# Fitting a minibinder to a Burkholderia DUF4376 protein

A lone tryptophan sits in a helix of this binding site, which also spans strands, loops and further helices. The target is a DUF4376 domain-containing protein from the Burkholderia cepacia complex, possibly just one domain of it, and the binder is a 67-residue minibinder.

Target sequence: MTYTIEFDSTGKPVCSSMYGPGSAPDPLPAGEIVCTADEYAAWQRCAYREGTVTLIEPTADELLVDEQCAQVELVTASYEQAIYEPVTFTTQAGVEKVFDADGDSQSILMQATQGYTLAQKVPDNFYWKAADNTLVPFALSDLQGLYQTMLAQGWSAFQKLQSLKTEIAAATTVAAVQSITW

Starting binder: KRYRINSMSPRTTRMLIEVMEEFEEEFGEDEDDEDDVIEVFLDYYDKNRGLRSAEEFIDYYRERASQ

All structures and outcomes here are computed, and none is measured. Each candidate is made from, and compared with, the best design so far, called the parent. Residues belong to the binder unless marked as the target's.

## E21->I and E24->V

In helix 1, E21 grazes target Y3 and E24 rests against target P21. Is mutating them to isoleucine and valine positive, negative or null for predicted affinity?

Negative, most likely. The candidate has no reliably modelled pose, so its contacts cannot explain the loss.

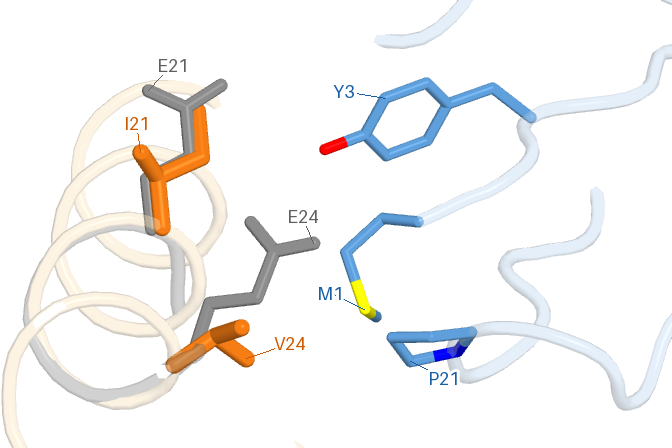
E21->I and E24->V laid onto the parent's pose near target M1, Y3 and P21, with old side chains gray, new ones orange and target residues blue. Dashes in these pictures mark polar contacts in a single prediction; the discussion ignores those that don't recur across predictions.

## I17->L and E34->L

I17, in helix 1, nestles against target Y3, A37 and Y40, while E34, in helix 2, skims target G20 and P21. Would leucines here mature affinity?

No, predicted affinity stays about flat, and the parent stands. L17 keeps the same partners, as suits an isomer of isoleucine, and L34 only brushes target M1.

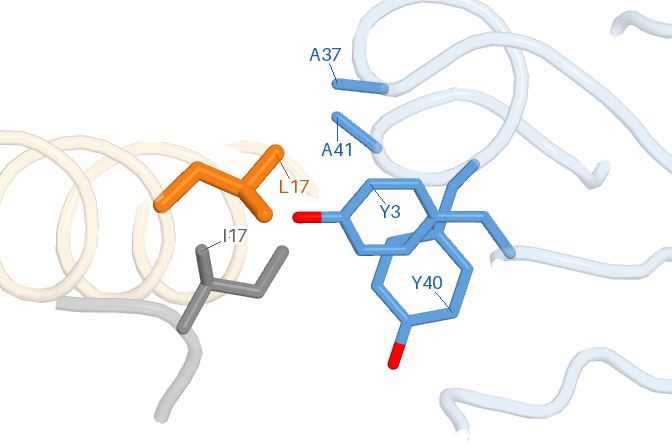
I17->L with target Y3, A37, Y40 and A41.

## E24->F and L51->F

E24 lies against target P21, and the loop residue L51 has no lasting target contact. What is the net effect of phenylalanine at both positions?

A net loss in predicted binding. F24 meets target M1 and P21, but F51 finds no partner, and R14 loses its salt bridge to target D38. That loss may outweigh the added packing.

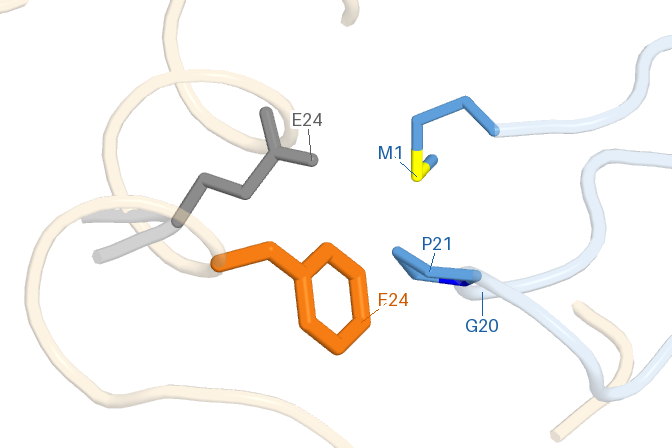
E24->F with target M1, G20 and P21.

## E34->I

E34 makes only glancing contact with target G20 and P21. Is a candidate with isoleucine here a stronger binder than the parent?

Yes, it is predicted to be stronger, and it becomes the parent. I34 and the loop residue E29 both settle against target P21. A branched hydrocarbon probably suits the nonpolar proline ring better than a carboxylate does.

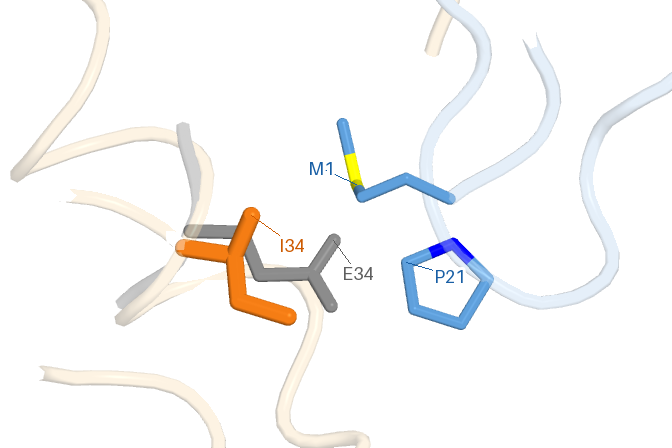
E34->I near target M1 and P21, with the old binder laid onto the new pose.

## T13->W

T13, in helix 1, sits against target Y40 and A41. Does binding drop with tryptophan in its place?

No, modelled binding holds about steady, and the parent stays. W13 keeps those neighbors and reaches target W43, while R11 gains a salt bridge to target E67. However, N6 loses its contact with target C15 and its hydrogen bonding to target S16, which may cancel the gains.

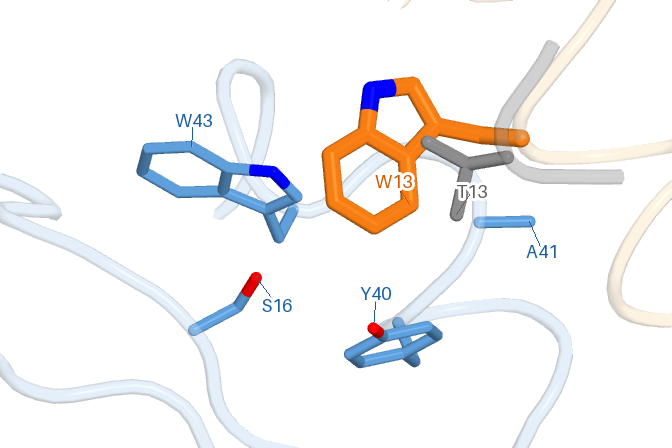
T13->W with target S16, Y40, A41 and W43.

## R4->G and I34->S

R4, in the N-terminal loop, forms salt bridges with target E6 and E32 and a hydrogen bond with target S17. I34 leans on target P21. Do glycine and serine here improve binding?

No, predicted binding is far worse. S34 still meets target P21, but G4 merely skims target S16. Losing arginine's charge pairing is a likely cause, though the mutations are not separated here.

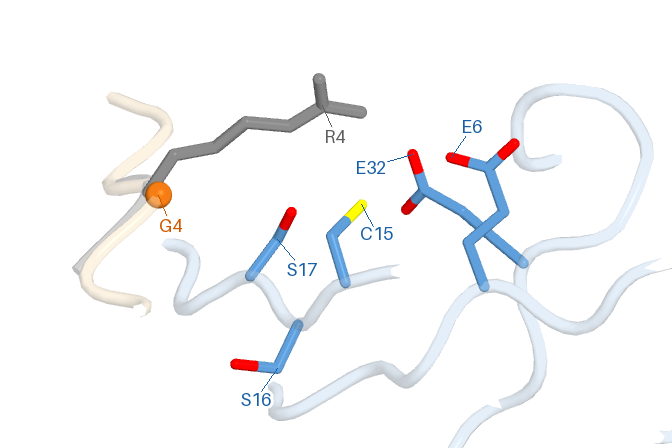
R4->G with target E6, C15, S16, S17 and E32.

## P10->W and I17->M

In helix 1, P10 grazes target A41, and I17 rests on target A37. How does a change to tryptophan and methionine rate for affinity?

Strongly negative, by prediction. No dependable pose emerges, so this candidate alone cannot show which mutation is responsible.

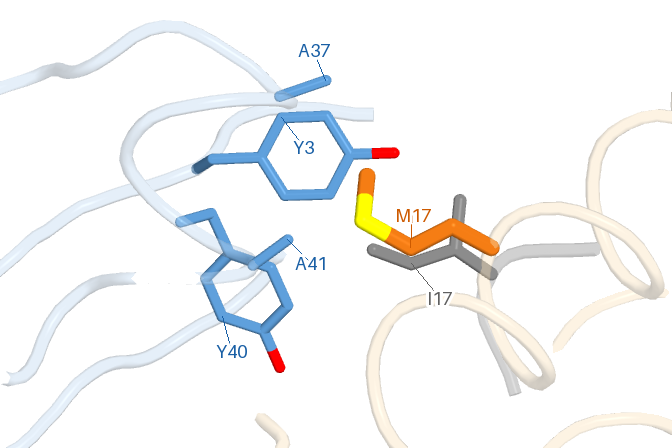
I17->M with target Y3, A37, Y40 and A41.

## L16->F and I17->K

L16, in helix 1, lightly touches target M18, and I17 contacts target A37. Would phenylalanine and lysine be an affinity-maturing change?

No, predicted affinity erodes sharply. The pose is uncertain, but placing lysine's charge on a largely nonpolar patch could be costly. The bulk of F16 may also contribute.

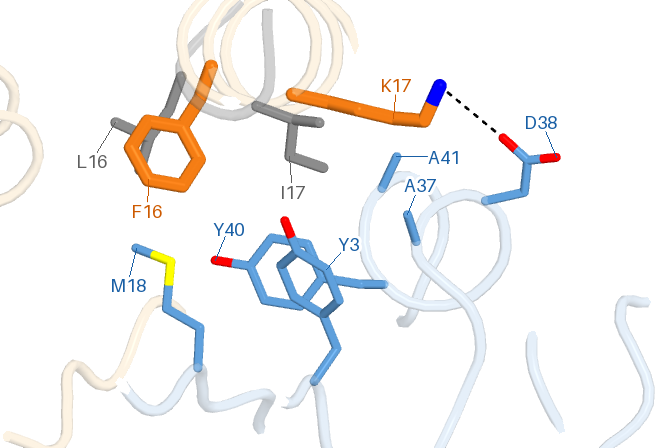
L16->F and I17->K with target Y3, M18, A37, D38, Y40 and A41.

## I17->M

I17 sits against target A37. What is the net effect of methionine alone?

A large loss in predicted binding. M17 spreads across target Y3, A37, Y40 and A41, yet R4 loses its salt bridge to target E32 and N6 its hydrogen bonding to target S16. The longer side chain may push the binder's N-terminal loop out of place. This mutation could also account for the loss seen when it accompanies P10->W.

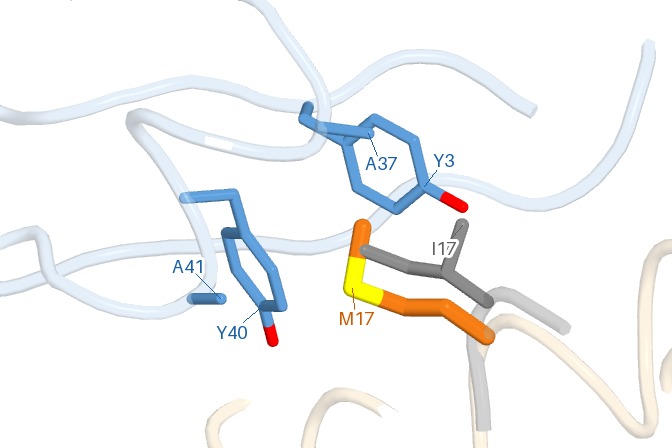
I17->M with target Y3, A37, Y40 and A41.

## P10->Y

P10 has only faint contact with target A41. Does tyrosine here make a stronger binder?

No, the prediction is roughly equivalent, so the parent remains. Y10 lies against target A41 and A42, but covering these small side chains apparently adds little.

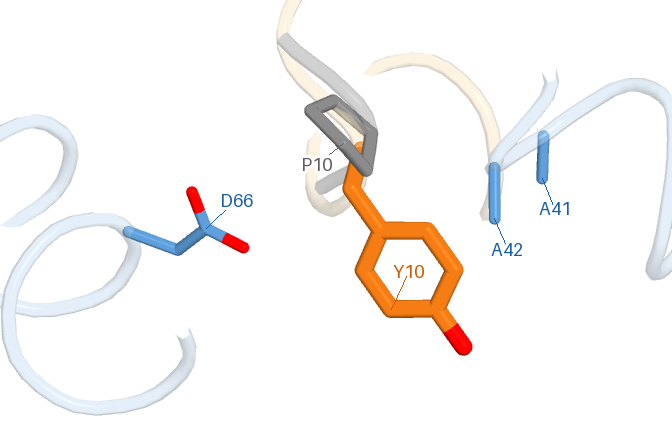
P10->Y with target A41, A42 and D66.

## R4->W

R4 pairs with target E6 and E32 and hydrogen-bonds to target S17. Does binding drop with tryptophan instead?

Yes, predicted binding drops. W4 only brushes target C15 and S16, and N6 slips off target C15. As with glycine, the salt bridges vanish, suggesting that bulk cannot replace positive charge here.

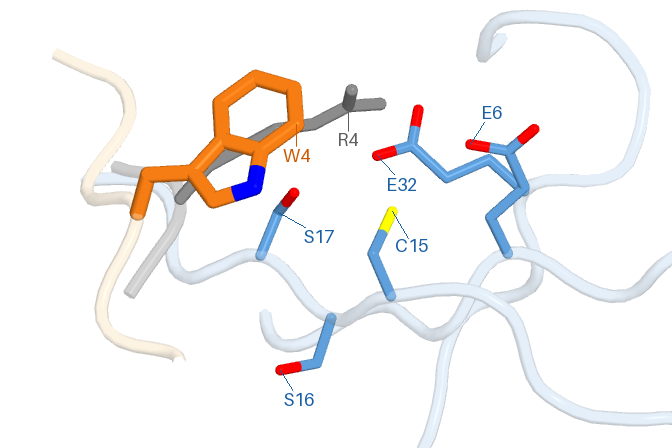
R4->W with target E6, C15, S16, S17 and E32.

## R2->Y

R2, in the N-terminal loop, lies along target Y19, hydrogen-bonds to target S17 and Y19, and forms a salt bridge with target E32. Does tyrosine help it bind?

No, the candidate is expected to bind worse. Y2 keeps only the packing against target Y19, and E29 and I34 leave target P21. Arginine's charged, hydrogen-bonding tip probably helps hold this end in place.

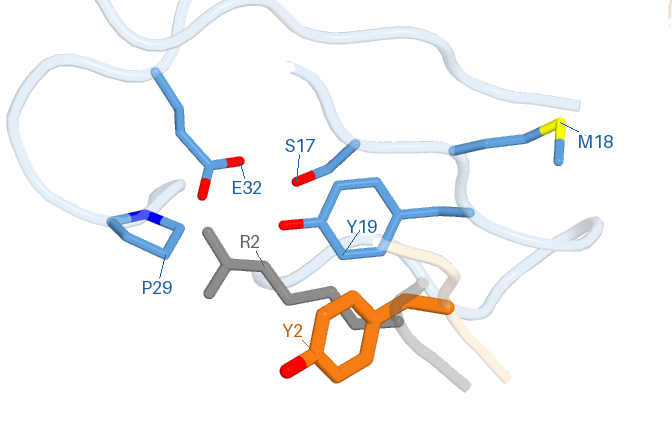
R2->Y with target S17, M18, Y19, P29 and E32.

## P10->R and M20->L

P10 skims target A41, while M20, further along helix 1, has no persistent target contact. Are arginine and leucine positive, negative or null for predicted affinity?

Positive, most likely, and both are carried forward. R10 forms a salt bridge with target D66, despite the like charge of nearby target R45, and L20 meets target M1. S9 and T12 gain hydrogen bonds to target E73, and R11 a salt bridge to it. The polar network and the new packing may both help, but neither mutation is isolated.

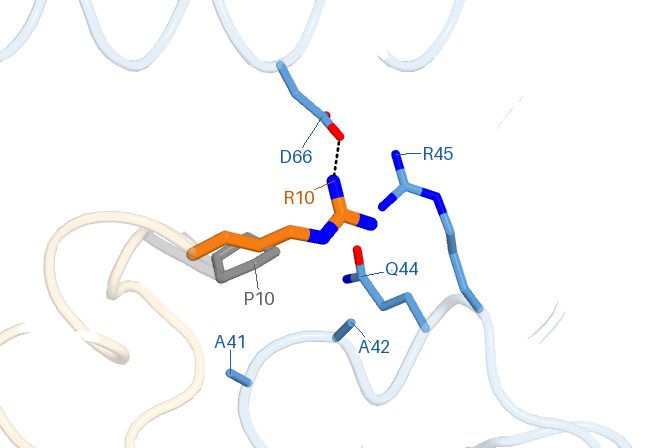
P10->R with target A41, A42, Q44, R45 and D66.

## K1->R and E31->N

K1 hydrogen-bonds through its backbone to target G20 and S23. E31, in helix 2, grazes target P21 and S23. Would arginine and asparagine mature affinity?

No, computed affinity erodes. R1 keeps the same bonds, and N31 stays at the fringe of target G20 and P21, so the contacts leave the loss unexplained.

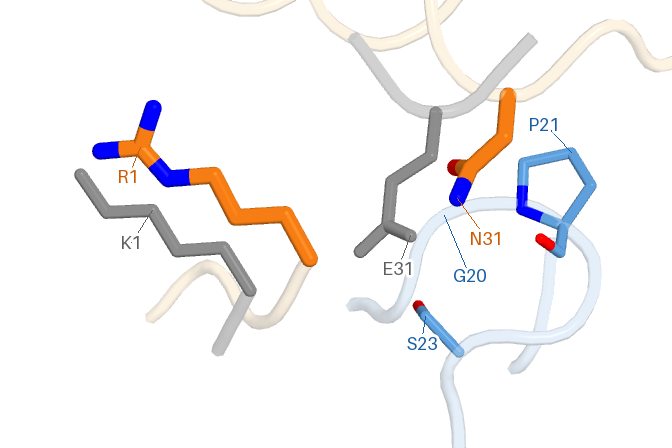
K1->R and E31->N with target G20, P21 and S23.

## I17->V and L20->F

I17 contacts target Y3 and A37, and L20 contacts target M1. What is the net effect of valine and phenylalanine?

A large predicted loss. V17 touches target Y40 instead, and F20 stays on target M1, while E24 loses its hydrogen bond to that methionine's backbone. Shrinking one side chain and enlarging the other may unseat helix 1.

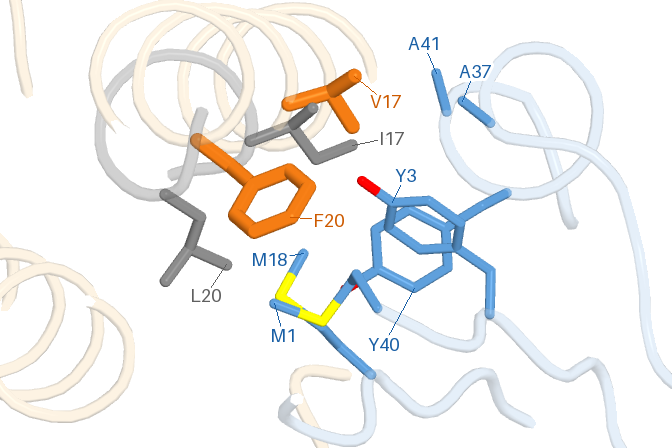
I17->V and L20->F with target M1, Y3, M18, A37, Y40 and A41.

## R14->Q and R52->G

R14, in helix 1, rests on target A41. The loop residue R52 stretches over target L74, A77 and Q81, hydrogen-bonding to the glutamine. Do glutamine at 14 and glycine at 52 give a stronger binder?

No, weaker by prediction. Q14 scarcely reaches target A41, G52 loses hold of the target, and S9, R11 and T12 lose their bonds to target E73. Both mutations remove long side chains, so either may be responsible.

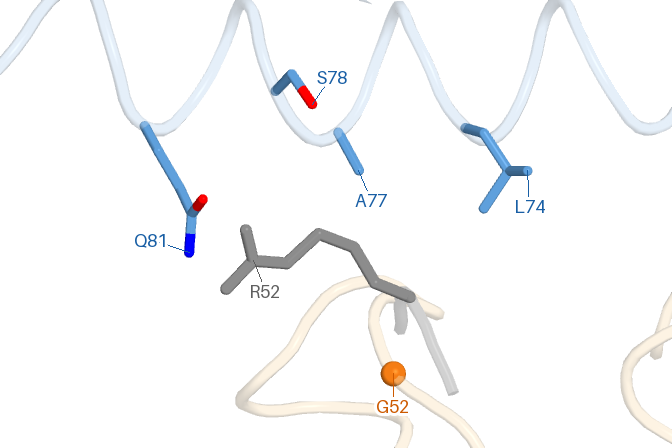
R52->G with target L74, A77, S78 and Q81.

## R11->E and L51->F

R11, in helix 1, lies against target A70 and L74 and pairs with target E73. L51 brushes target A77. Does binding drop with glutamate and phenylalanine?

Yes, modelled binding drops. Neither new residue holds a contact, and hydrogen bonds disappear from S9 and T12 to target E73 and from R52 to target Q81. Repulsion between E11 and target E73 is plausible, but L51->F, present in an earlier weaker candidate, may share the blame.

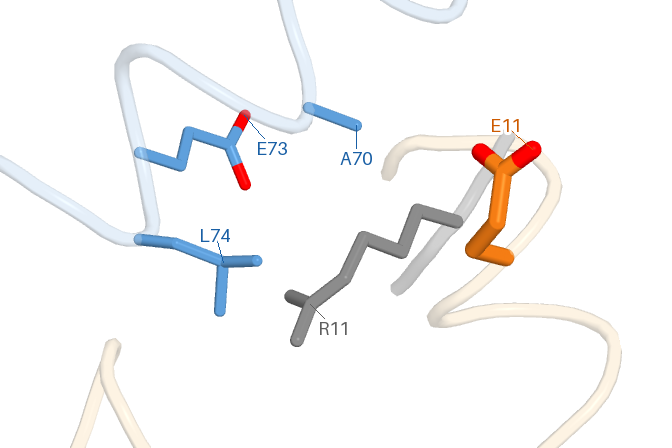
R11->E with target A70, E73 and L74.

## E31->A and D35->N

In helix 2, E31 grazes target P21 and S23, and D35 grazes target G20. Do alanine and asparagine improve binding?

Yes, predicted binding goes up, and both are kept. The new residues remain peripheral, so direct contacts do not explain the gain. Elsewhere, R4, R11 and L20 add packing against target C15, E73 and M18, respectively, while T12 lets go of target E73 and I38 of target M18. Charge removal alone seems an incomplete explanation, since the candidate containing E31->N fares worse.

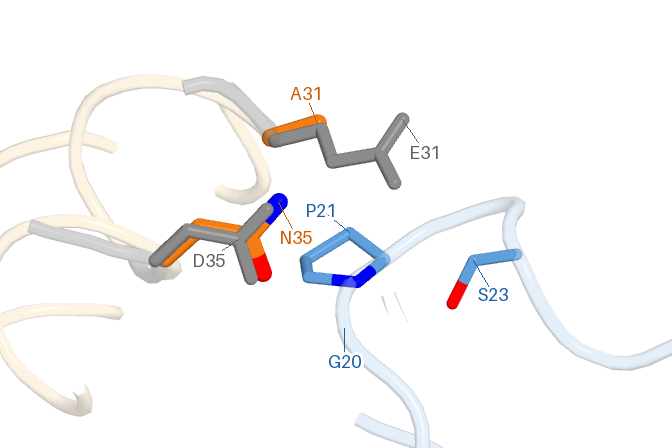
E31->A and D35->N with target G20, P21 and S23.

## What this target wants from a binder

The best design carries P10->R, M20->L, E31->A, E34->I and D35->N. It is predicted to bind far better than the start, with a confidently modelled interface.

Its sequence: KRYRINSMSRRTTRMLIEVLEEFEEEFGEDADDINDVIEVFLDYYDKNRGLRSAEEFIDYYRERASQ

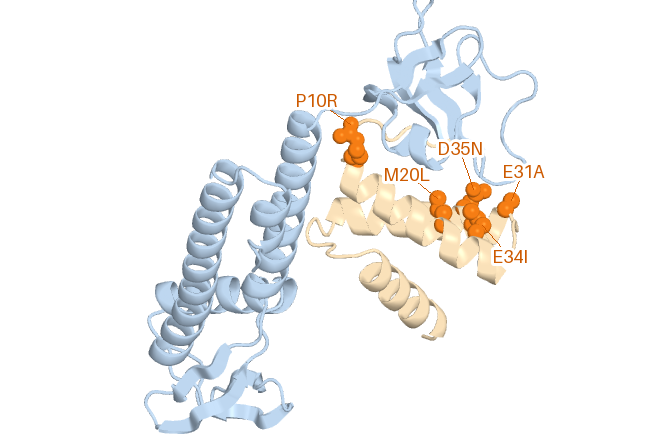
The whole final complex, with the target pale blue, the binder pale orange and side chains that differ from the start as orange spheres.

The predictions favor an N-terminal loop held along the target's strand, with backbone hydrogen bonds from K1 and Y3, N6 beside target S16 and W43, and arginines at 2 and 4 facing target E6 and E32. They also favor R10 near target D66, R11 near target E73 and R52 along target L74 to Q81, although this evidence comes from paired mutations.

On nonpolar surfaces, they favor medium-sized aliphatic side chains: isoleucine at 17, where leucine appears tolerated, leucine at 20 against target M1 and M18, and isoleucine at 34 against target P21. Alanine at 31 and asparagine at 35 help as a pair.

The predictions argue against replacing the arginines at 2 and 4, and against methionine at 17. Lysine or valine at 17 and glutamate at 11 are also suspect, though each appears only with another mutation. Aromatic bulk at 10 or 13 brings new contacts but no predicted gain.